# Fitting a helical minibinder to YceD

How does a protein grip a surface where charged and greasy groups sit side by side? That is the problem posed by this site on the large ribosomal RNA subunit accumulation protein YceD, from a Xanthomonadales bacterium. Acidic side chains mingle with basic ones and with hydrophobic patches, and a partner must accommodate them all.

Here is the target: MSREYPDWVNPWKAAEGNRSFSGTIALDRMERLAPMLSVVEGVASFEARFARDALGWATVELEVKADLPLLCQASLETYLQPVRRATVLAAVKDTDRLDELPDHYEAAKLEDGRLAFLELVQDELILAVPQVPRKPGLEAVTFSTDPGAAAPRAGADRNRPFAGLGELLKSGPDDTDQH

And here is our starting binder, 76 residues long: QRRARARFRYELRQRLRALLKRMAERMERAERTGEDGGSQEEEVIEEFRREIPFFKRLYSELQSMREELRERKRRQ

Modelled complex:
């Protein structure tokens, strides 16, 4: 049963009660995400589970899902890009305490002691937009018949980072050449 | 020596939030004023558009490093 969720939540009260919230938010409310979309249509869904950890942090296990309308860089047509994010956030009143935060948490910005689900969900979606959107199943145009077509390895650095692959299957890749 | 990684990721998330907020505000202003200020606003908007992928990539690299370190610890 989907719950109605408030616009704002006190994370310490929600954590104390082990509250869970879920719902949908229309993408046309997401002013920061909107410029990254081909058309501003659709909704994002989320689940947020609040808890207090053993160290006393108020945490939020946040899952966000959406089908984002993006412009495919190969076909130049709008397609729906499925995205999913799972993040554990911790409410931080004082930025001086960020050095105390366990590394597996992300710090959540508070406004007047509260968290806004719209902002949390939007932040995750922004991070989920791929650098070079491409509709699944589209292969690069062959070089031999269309010399004006973009190379499959155009400027995007697809050889190195892979947003889903490192999470998906890797049990221990090792090479951290840079930062 | 791995202190403050959460701080750095937080600062990147805040930078992204601020950049996108400023970009959205400029795009809205350009729409309200029509074409009169559009070319200068468009140049500023394009500057923001170039910065966003850089900070997103940097954040993603920090996340990948954290995941690699966690995987190594779980194997020990």
């Amino acid at each position: 049963m989907s719950r109605e969720y408030p616009d704002w939540v006190n994370p310490w009260k929600a954590a104390e009660g082990n509250r869970s919230f879920s719902g949908t938010i229309a993408l046309d409310r997401m002013e920061r995400l909107a410029p990254m979309l081909s058309v501003v249509e659709g909704v994002a869904s989320f689940e947020a589970r609040f808890a207090r950890d053993a160290l006393g942090w108020a945490t939020v296990e946040l899952e966000v899902k959406a089908d984002l309308p993006l412009l495919c860089q190969a076909s130049l047509e709008t397609y729906l890009q499925p995205v999913r994010r799972a993040t554990v956030l911790a409410a931080v009143k004082d930025t001086d305490r960020l050095d105390e935060l366990p590394d597996h948490y992300e710090a959540a910005k508070l406004e007047d002691g509260r968290l806004a689900f719209l902002e949390l969900v939007q932040d995750e979606l922004i991070l989920a937009v791929p650098q070079v959107p491409r509709k699944p199943g589209l292969e690069a145009v062959t070089f031999s018949t269309d010399p004006g077509a973009a190379a499959p390895r155009a400027g995007a650095d697809r050889n190195r980072p892979f947003a889903g692959l490192g999470e998906l299957l890797k049990s221990g890749p090792d090479d951290t050449d840079q930062h | 020596q791995r202190r403050a990684r959460a701080r750095f990721r937080y600062e990147l998330r805040q930078r992204l939030r601020a950049l996108l907020k400023r970009m959205a505000e400029r795009m809205e202003r350009a729409e309200r004023t029509g074409e009169d200020g559009g070319s200068q606003e468009e140049e500023v908007i394009e500057e923001f558009r170039r910065e966003i992928p850089f900070f997103k990539r940097l954040y993603s690299e920090l996340q990948s490093m954290r995941e690699e370190l966690r995987e190594r610890k779980r194997r020990q």

Every structure and binding effect we discuss is a computed estimate that experiments would have to confirm.

The binder meets the target with two helices. Each mutant is compared with the parent sequence, meaning the best design so far, and mutations always refer to the binder.

## A6F, A24V and K56L

Once A6F, A24V and K56L are in the sequence, predicted affinity is much lower. In the parent, A6 and A24 of the first helix rest against target L101 and E31. K56, in the second, lies against target L127 and hydrogen-bonds to the backbone of I126 and V129. The mutant has no reliable placement on the target, so we cannot see what replaces these contacts.

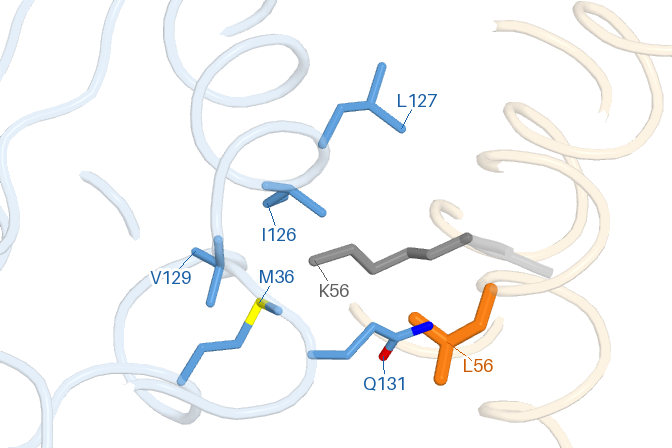
K56L overlaid on the parent's pose near target I126, L127 and V129, with the old side chain gray, the new one orange and target residues blue. Only one of the repeated predictions is pictured each time, with dashes for its possible hydrogen bonds; the text follows the consensus of the predictions, so the two can differ.

## Y10Q, R66K and R70E

With Y10Q, R66K and R70E in place, predicted binding falls sharply. The parent's Y10 lies across target L98, A107 and K109. R66 forms a salt bridge with target E106 and a hydrogen bond to the D103 backbone, while R70 just grazes H104. Losing the aromatic ring or R66's guanidinium group could matter, but no dependable pose emerges.

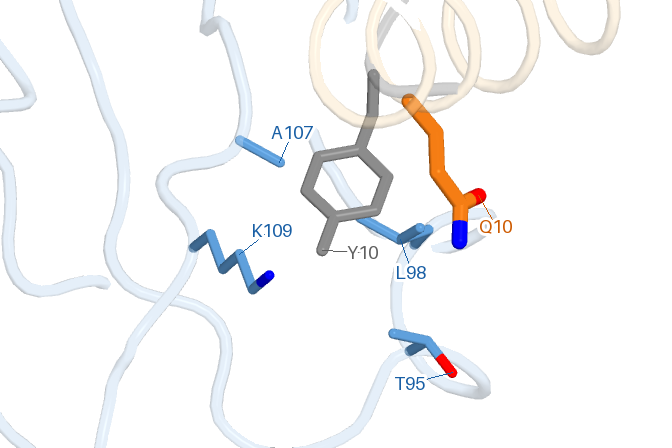
Y10Q overlaid on the parent's pose beside target L98, A107 and K109.

## A6F, M27Q and K56L

Next we look at A6F, M27Q and K56L, and the prediction is greatly reduced binding. Besides repeating the changes at 6 and 56, this mutant puts a polar amide where M27 meets target P35, a nonpolar ring well suited to methionine. The complex is too uncertain to apportion blame.

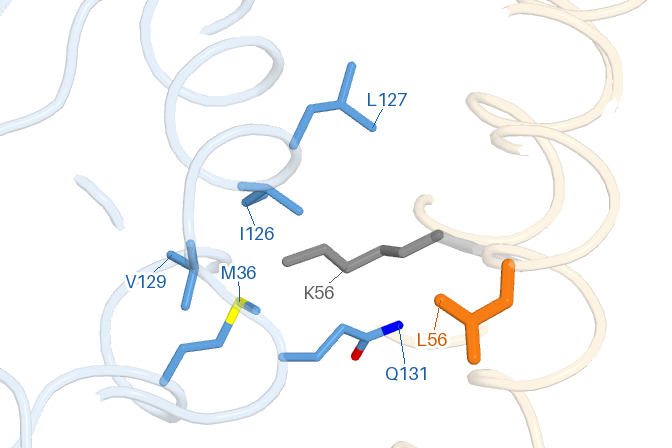
K56L overlaid on the parent's pose near target I126, L127 and V129.

## A6F and Y10Q

The binder is changed by A6F and Y10Q, and what follows is severe predicted impairment. These positions sit a turn apart, facing target L101 and L98 respectively. One gains a ring and the other loses one. With no trustworthy pose, either could be responsible.

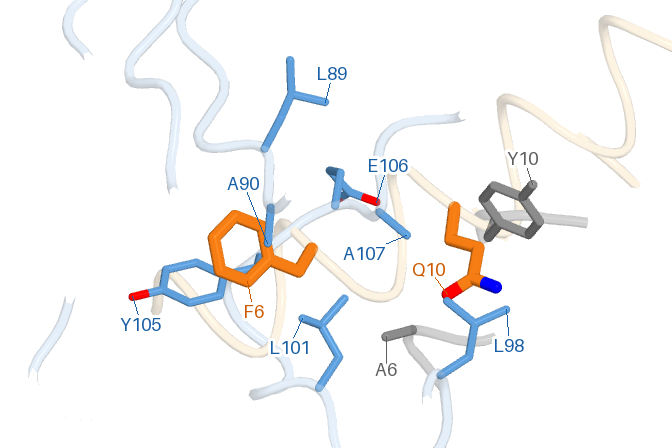
A6F and Y10Q overlaid on the parent's pose by target L98, L101 and A107.

## A6F and S60Q

We evaluate A6F with S60Q, and the pair badly hurts computed binding. S60, in the second helix, has no persistent target contact to lose. Suspicion therefore falls on phenylalanine, which may be too large for alanine's place beside target L101, though the mutant's placement is unresolved.

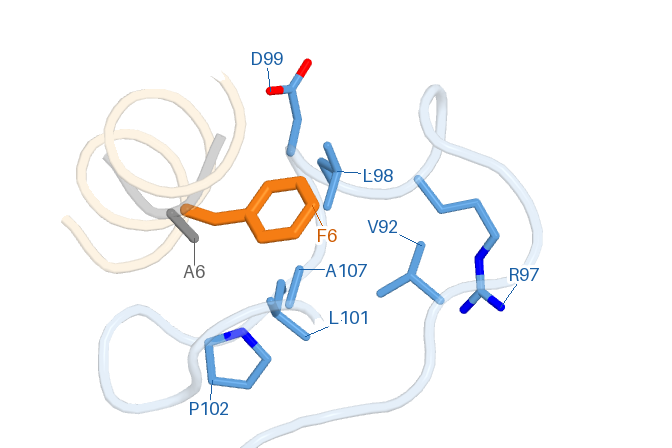
A6F overlaid on the parent's pose near target L98 and L101.

## A6F, P53A and K56L

The expectation for A6F, P53A and K56L is much weaker binding. The parent's P53 makes a backbone hydrogen bond to target Q131, close to where K56 reaches the target backbone. No credible pose results, and we cannot separate these second-helix changes from A6F.

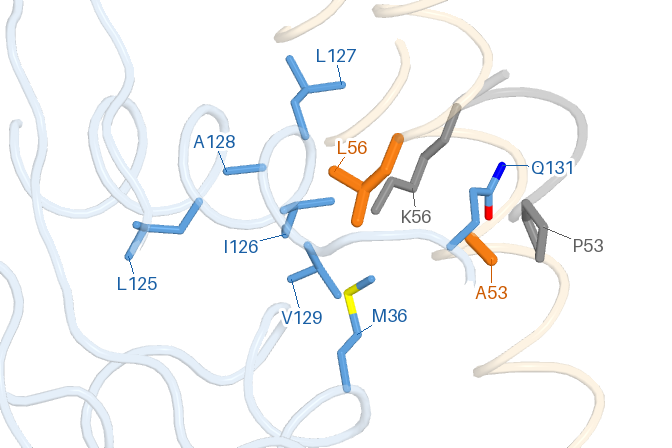
K56L and P53A overlaid on the parent's pose near target L127, V129 and Q131.

## R7Q, Y10I and K21R

Once R7Q, Y10I and K21R are introduced, modelled affinity is far lower. R7 normally pairs with target D99, lies along L98 and hydrogen-bonds to the T95 backbone; neutral glutamine cannot make that salt bridge. Isoleucine lacks Y10's flat ring, and K21R alters a contact with target R32. All are possible causes, since the new interface is undefined.

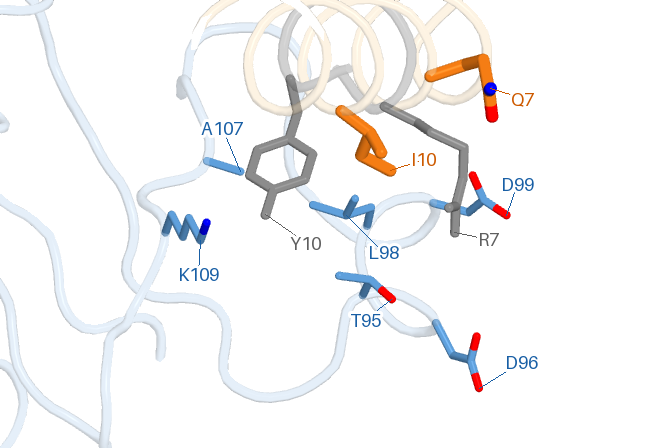
R7Q and Y10I overlaid on the parent's pose near target T95, L98, D99 and A107.

## F8L, R66H and E68S

With F8L, R66H and E68S in place, predicted binding drops steeply and no convincing pose remains. Of the original residues, only R66 steadily touches the target. Histidine is shorter and mostly neutral, so it plausibly serves target D103 and E106 poorly. The other mutations could also disturb the binder's own helices.

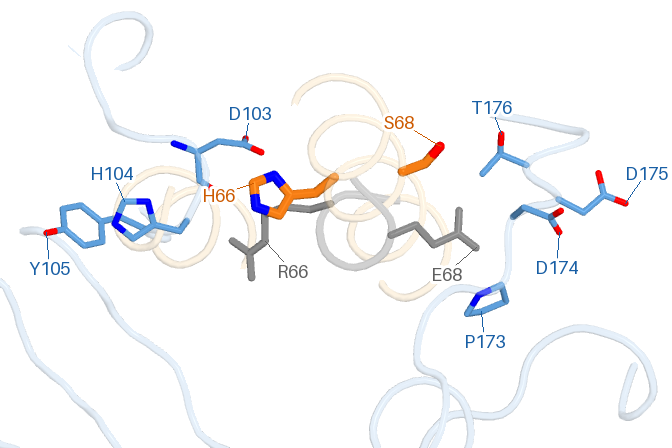
R66H and E68S overlaid on the parent's pose, with target D103, H104 and Y105.

## R2A, S60Q and Q63E

Now consider R2A, S60Q and Q63E, which are predicted to enhance binding. Position 2, in a loop, has no lasting target contact before or after. Q60 reaches where serine did not, hydrogen-bonding to the backbone of target L127. Position 63 trades a hydrogen bond with target E106 for a salt bridge with R85, although its negative charge now sits near E106.

The pose shifts, and binder R70 settles against target H104. The new polar contacts probably outweigh the repulsion, but no mutation earns credit alone. This becomes the parent sequence.

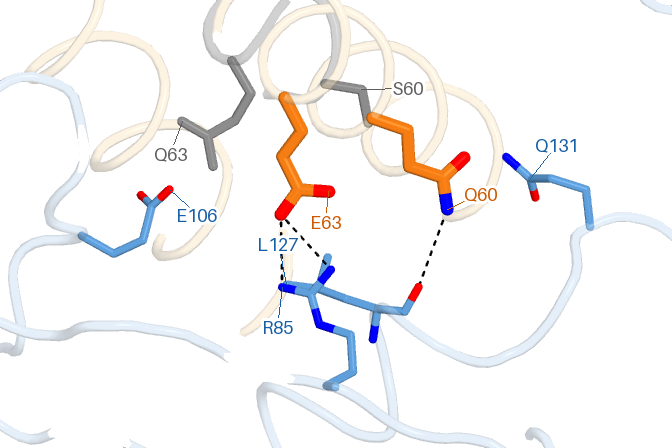
Q63E and S60Q with target R85, E106, L127 and Q131.

## Y10Q, M23V and E41L

We alter the new parent with Y10Q, M23V and E41L, and a large predicted impairment follows. Y10 had covered target L98 and A107, M23 had touched P35, and E41 had no regular target partner. Reduced nonpolar coverage is a reasonable inference, though there is no reliable pose to check.

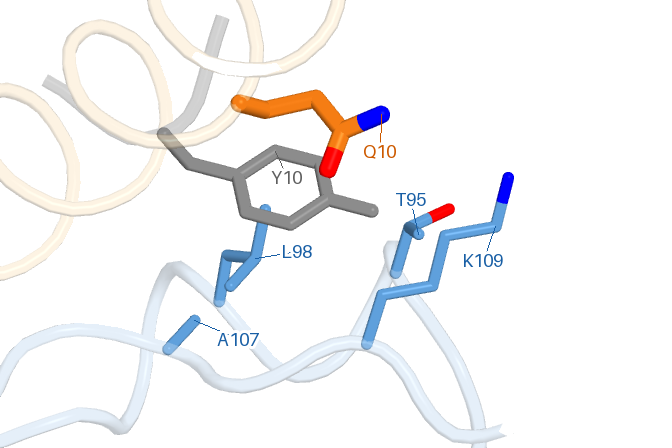
Y10Q overlaid on the parent's pose beside target L98 and A107.

## R17N and R66F

Evaluating R17N with R66F, we find they greatly hurt predicted binding. N17 hydrogen-bonds to target R32 and D123, escaping arginine's repulsion from R32 but giving up its salt bridge with D123. F66 loses the hold on target D103 and E106. As the pose moves, binder R9 loses its salt bridge to D103, and P53 its hydrogen bond to Q131. Neutral replacements appear to serve these acidic patches poorly.

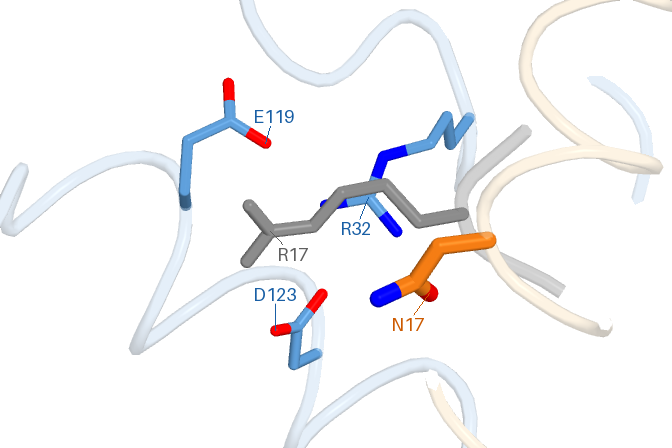
R17N with target R32, E119 and D123.

## A6F, E46A and K56L

Our estimate is that A6F, E46A and K56L weaken binding drastically. In this parent, A6 only brushes target L98, L101 and D103, E46 has no stable target contact, and K56 retains its backbone hydrogen bonds. The mutant's placement is uncertain, so contacts offer no explanation.

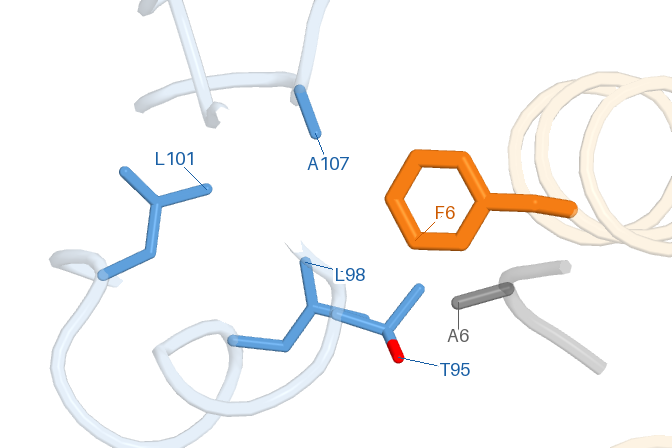
A6F with target T95, L98, L101 and A107.

## P53A and K56L

Once P53A and K56L are in the sequence, predicted affinity is higher. A53 loses the backbone hydrogen bond and only skims target Q131. L56 gives up lysine's hydrogen bonds but stays against target L127, a natural hydrophobic partner. The pose shifts, and binder R13 gains a salt bridge with target E106 and contact with L127.

That repositioning may repay the lost bonds. We carry both mutations forward into the parent sequence. Notice that every earlier mutant with K56L also contained A6F, although their other differences prevent a clean comparison.

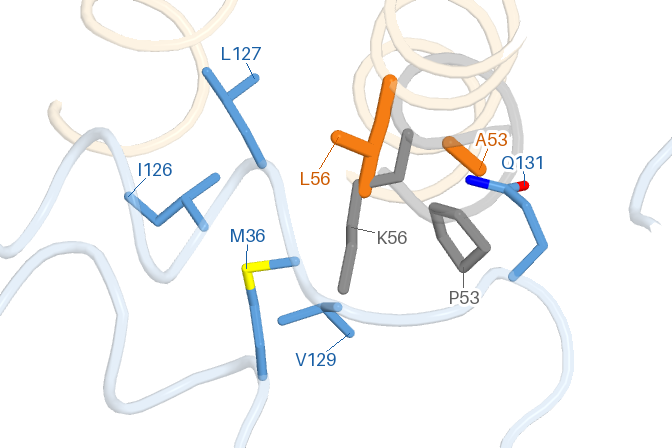
K56L and P53A with target I126, L127, V129 and Q131.

## A6F and Y10Q on the updated parent

With A6F and Y10Q in place here, predicted binding falls a long way. The parent again has A6 against target L101 and Y10 across L98, A107 and K109. As before, no dependable pose emerges, so the remodelled second helix apparently cannot compensate.

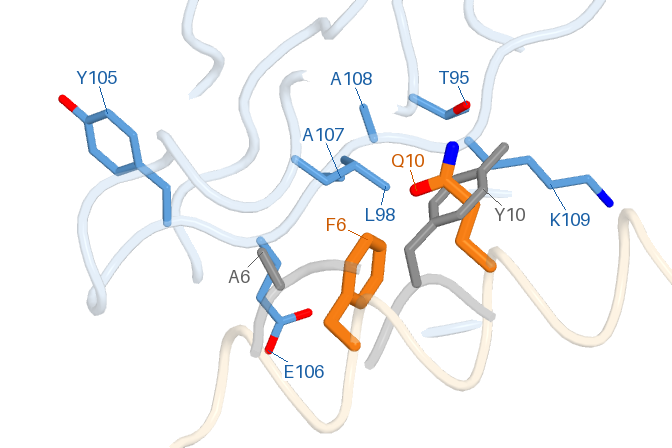
Y10Q and A6F overlaid on the parent's pose near target L98, A107 and K109.

## A6F, K21E and E51Q

We turn to A6F, K21E and E51Q, where the computed verdict is greatly reduced binding. F6 leaves target L101 and merely grazes L98. E21 loses lysine's contact with target R32, despite its complementary charge, while Q51 gains contact with Q131. In the shifted pose, binder Y10 loses target K109 and R13 loses E106. The bulky ring may displace the first helix, though it is never tested alone.

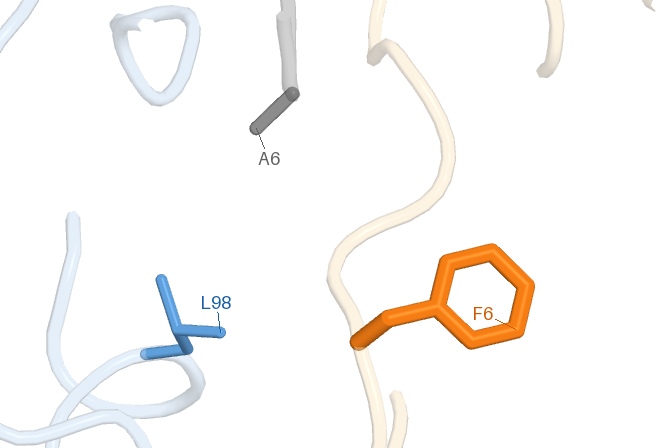
A6F beside target L98, with the parent binder overlaid on the new pose.

## What this target asks of a binder

The best design carries R2A, P53A, K56L, S60Q and Q63E. It has a confidently modelled interface and is predicted to bind better than the start.

Its sequence is: QARARARFRYELRQRLRALLKRMAERMERAERTGEDGGSQEEEVIEEFRREIAFFLRLYQELESMREELRERKRRQ

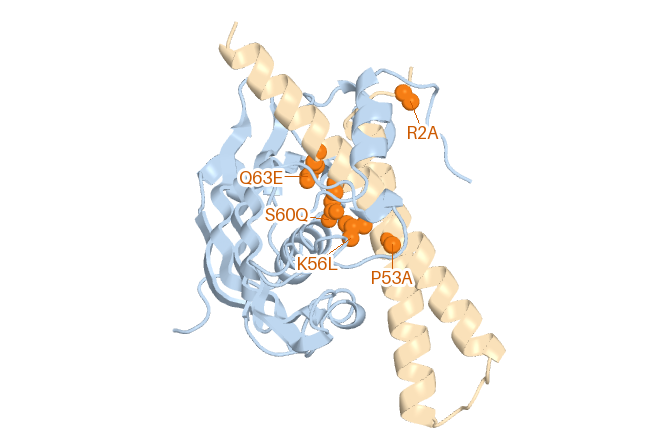
The final complex, with the target pale blue, the binder pale orange and the changed side chains as orange spheres.

The predictions favor keeping arginines facing the target's acids: binder R7 at D99, R9 at D103 and E106, R13 at E106 and E124, R17 at E111 and D123, and R66 at E106. Along the first helix, they favor small A6 beside target L101, aromatic Y10 across L98 and A107, hydrophobic L20 against M36 and I126, and methionines 23 and 27 at P35.

On the second helix, the favored arrangement sets L56, alongside A53, and Y59 against target L127. Q60 supplies an amide that reaches target Q131 and the backbone of L127 and V129, and E63 supplies an acid for R85.

The predictions argue against phenylalanine at 6, replacing Y10, and replacing R66, even with another base in the one combination tried. Because mutations always come in groups, these are recurring patterns rather than isolated effects.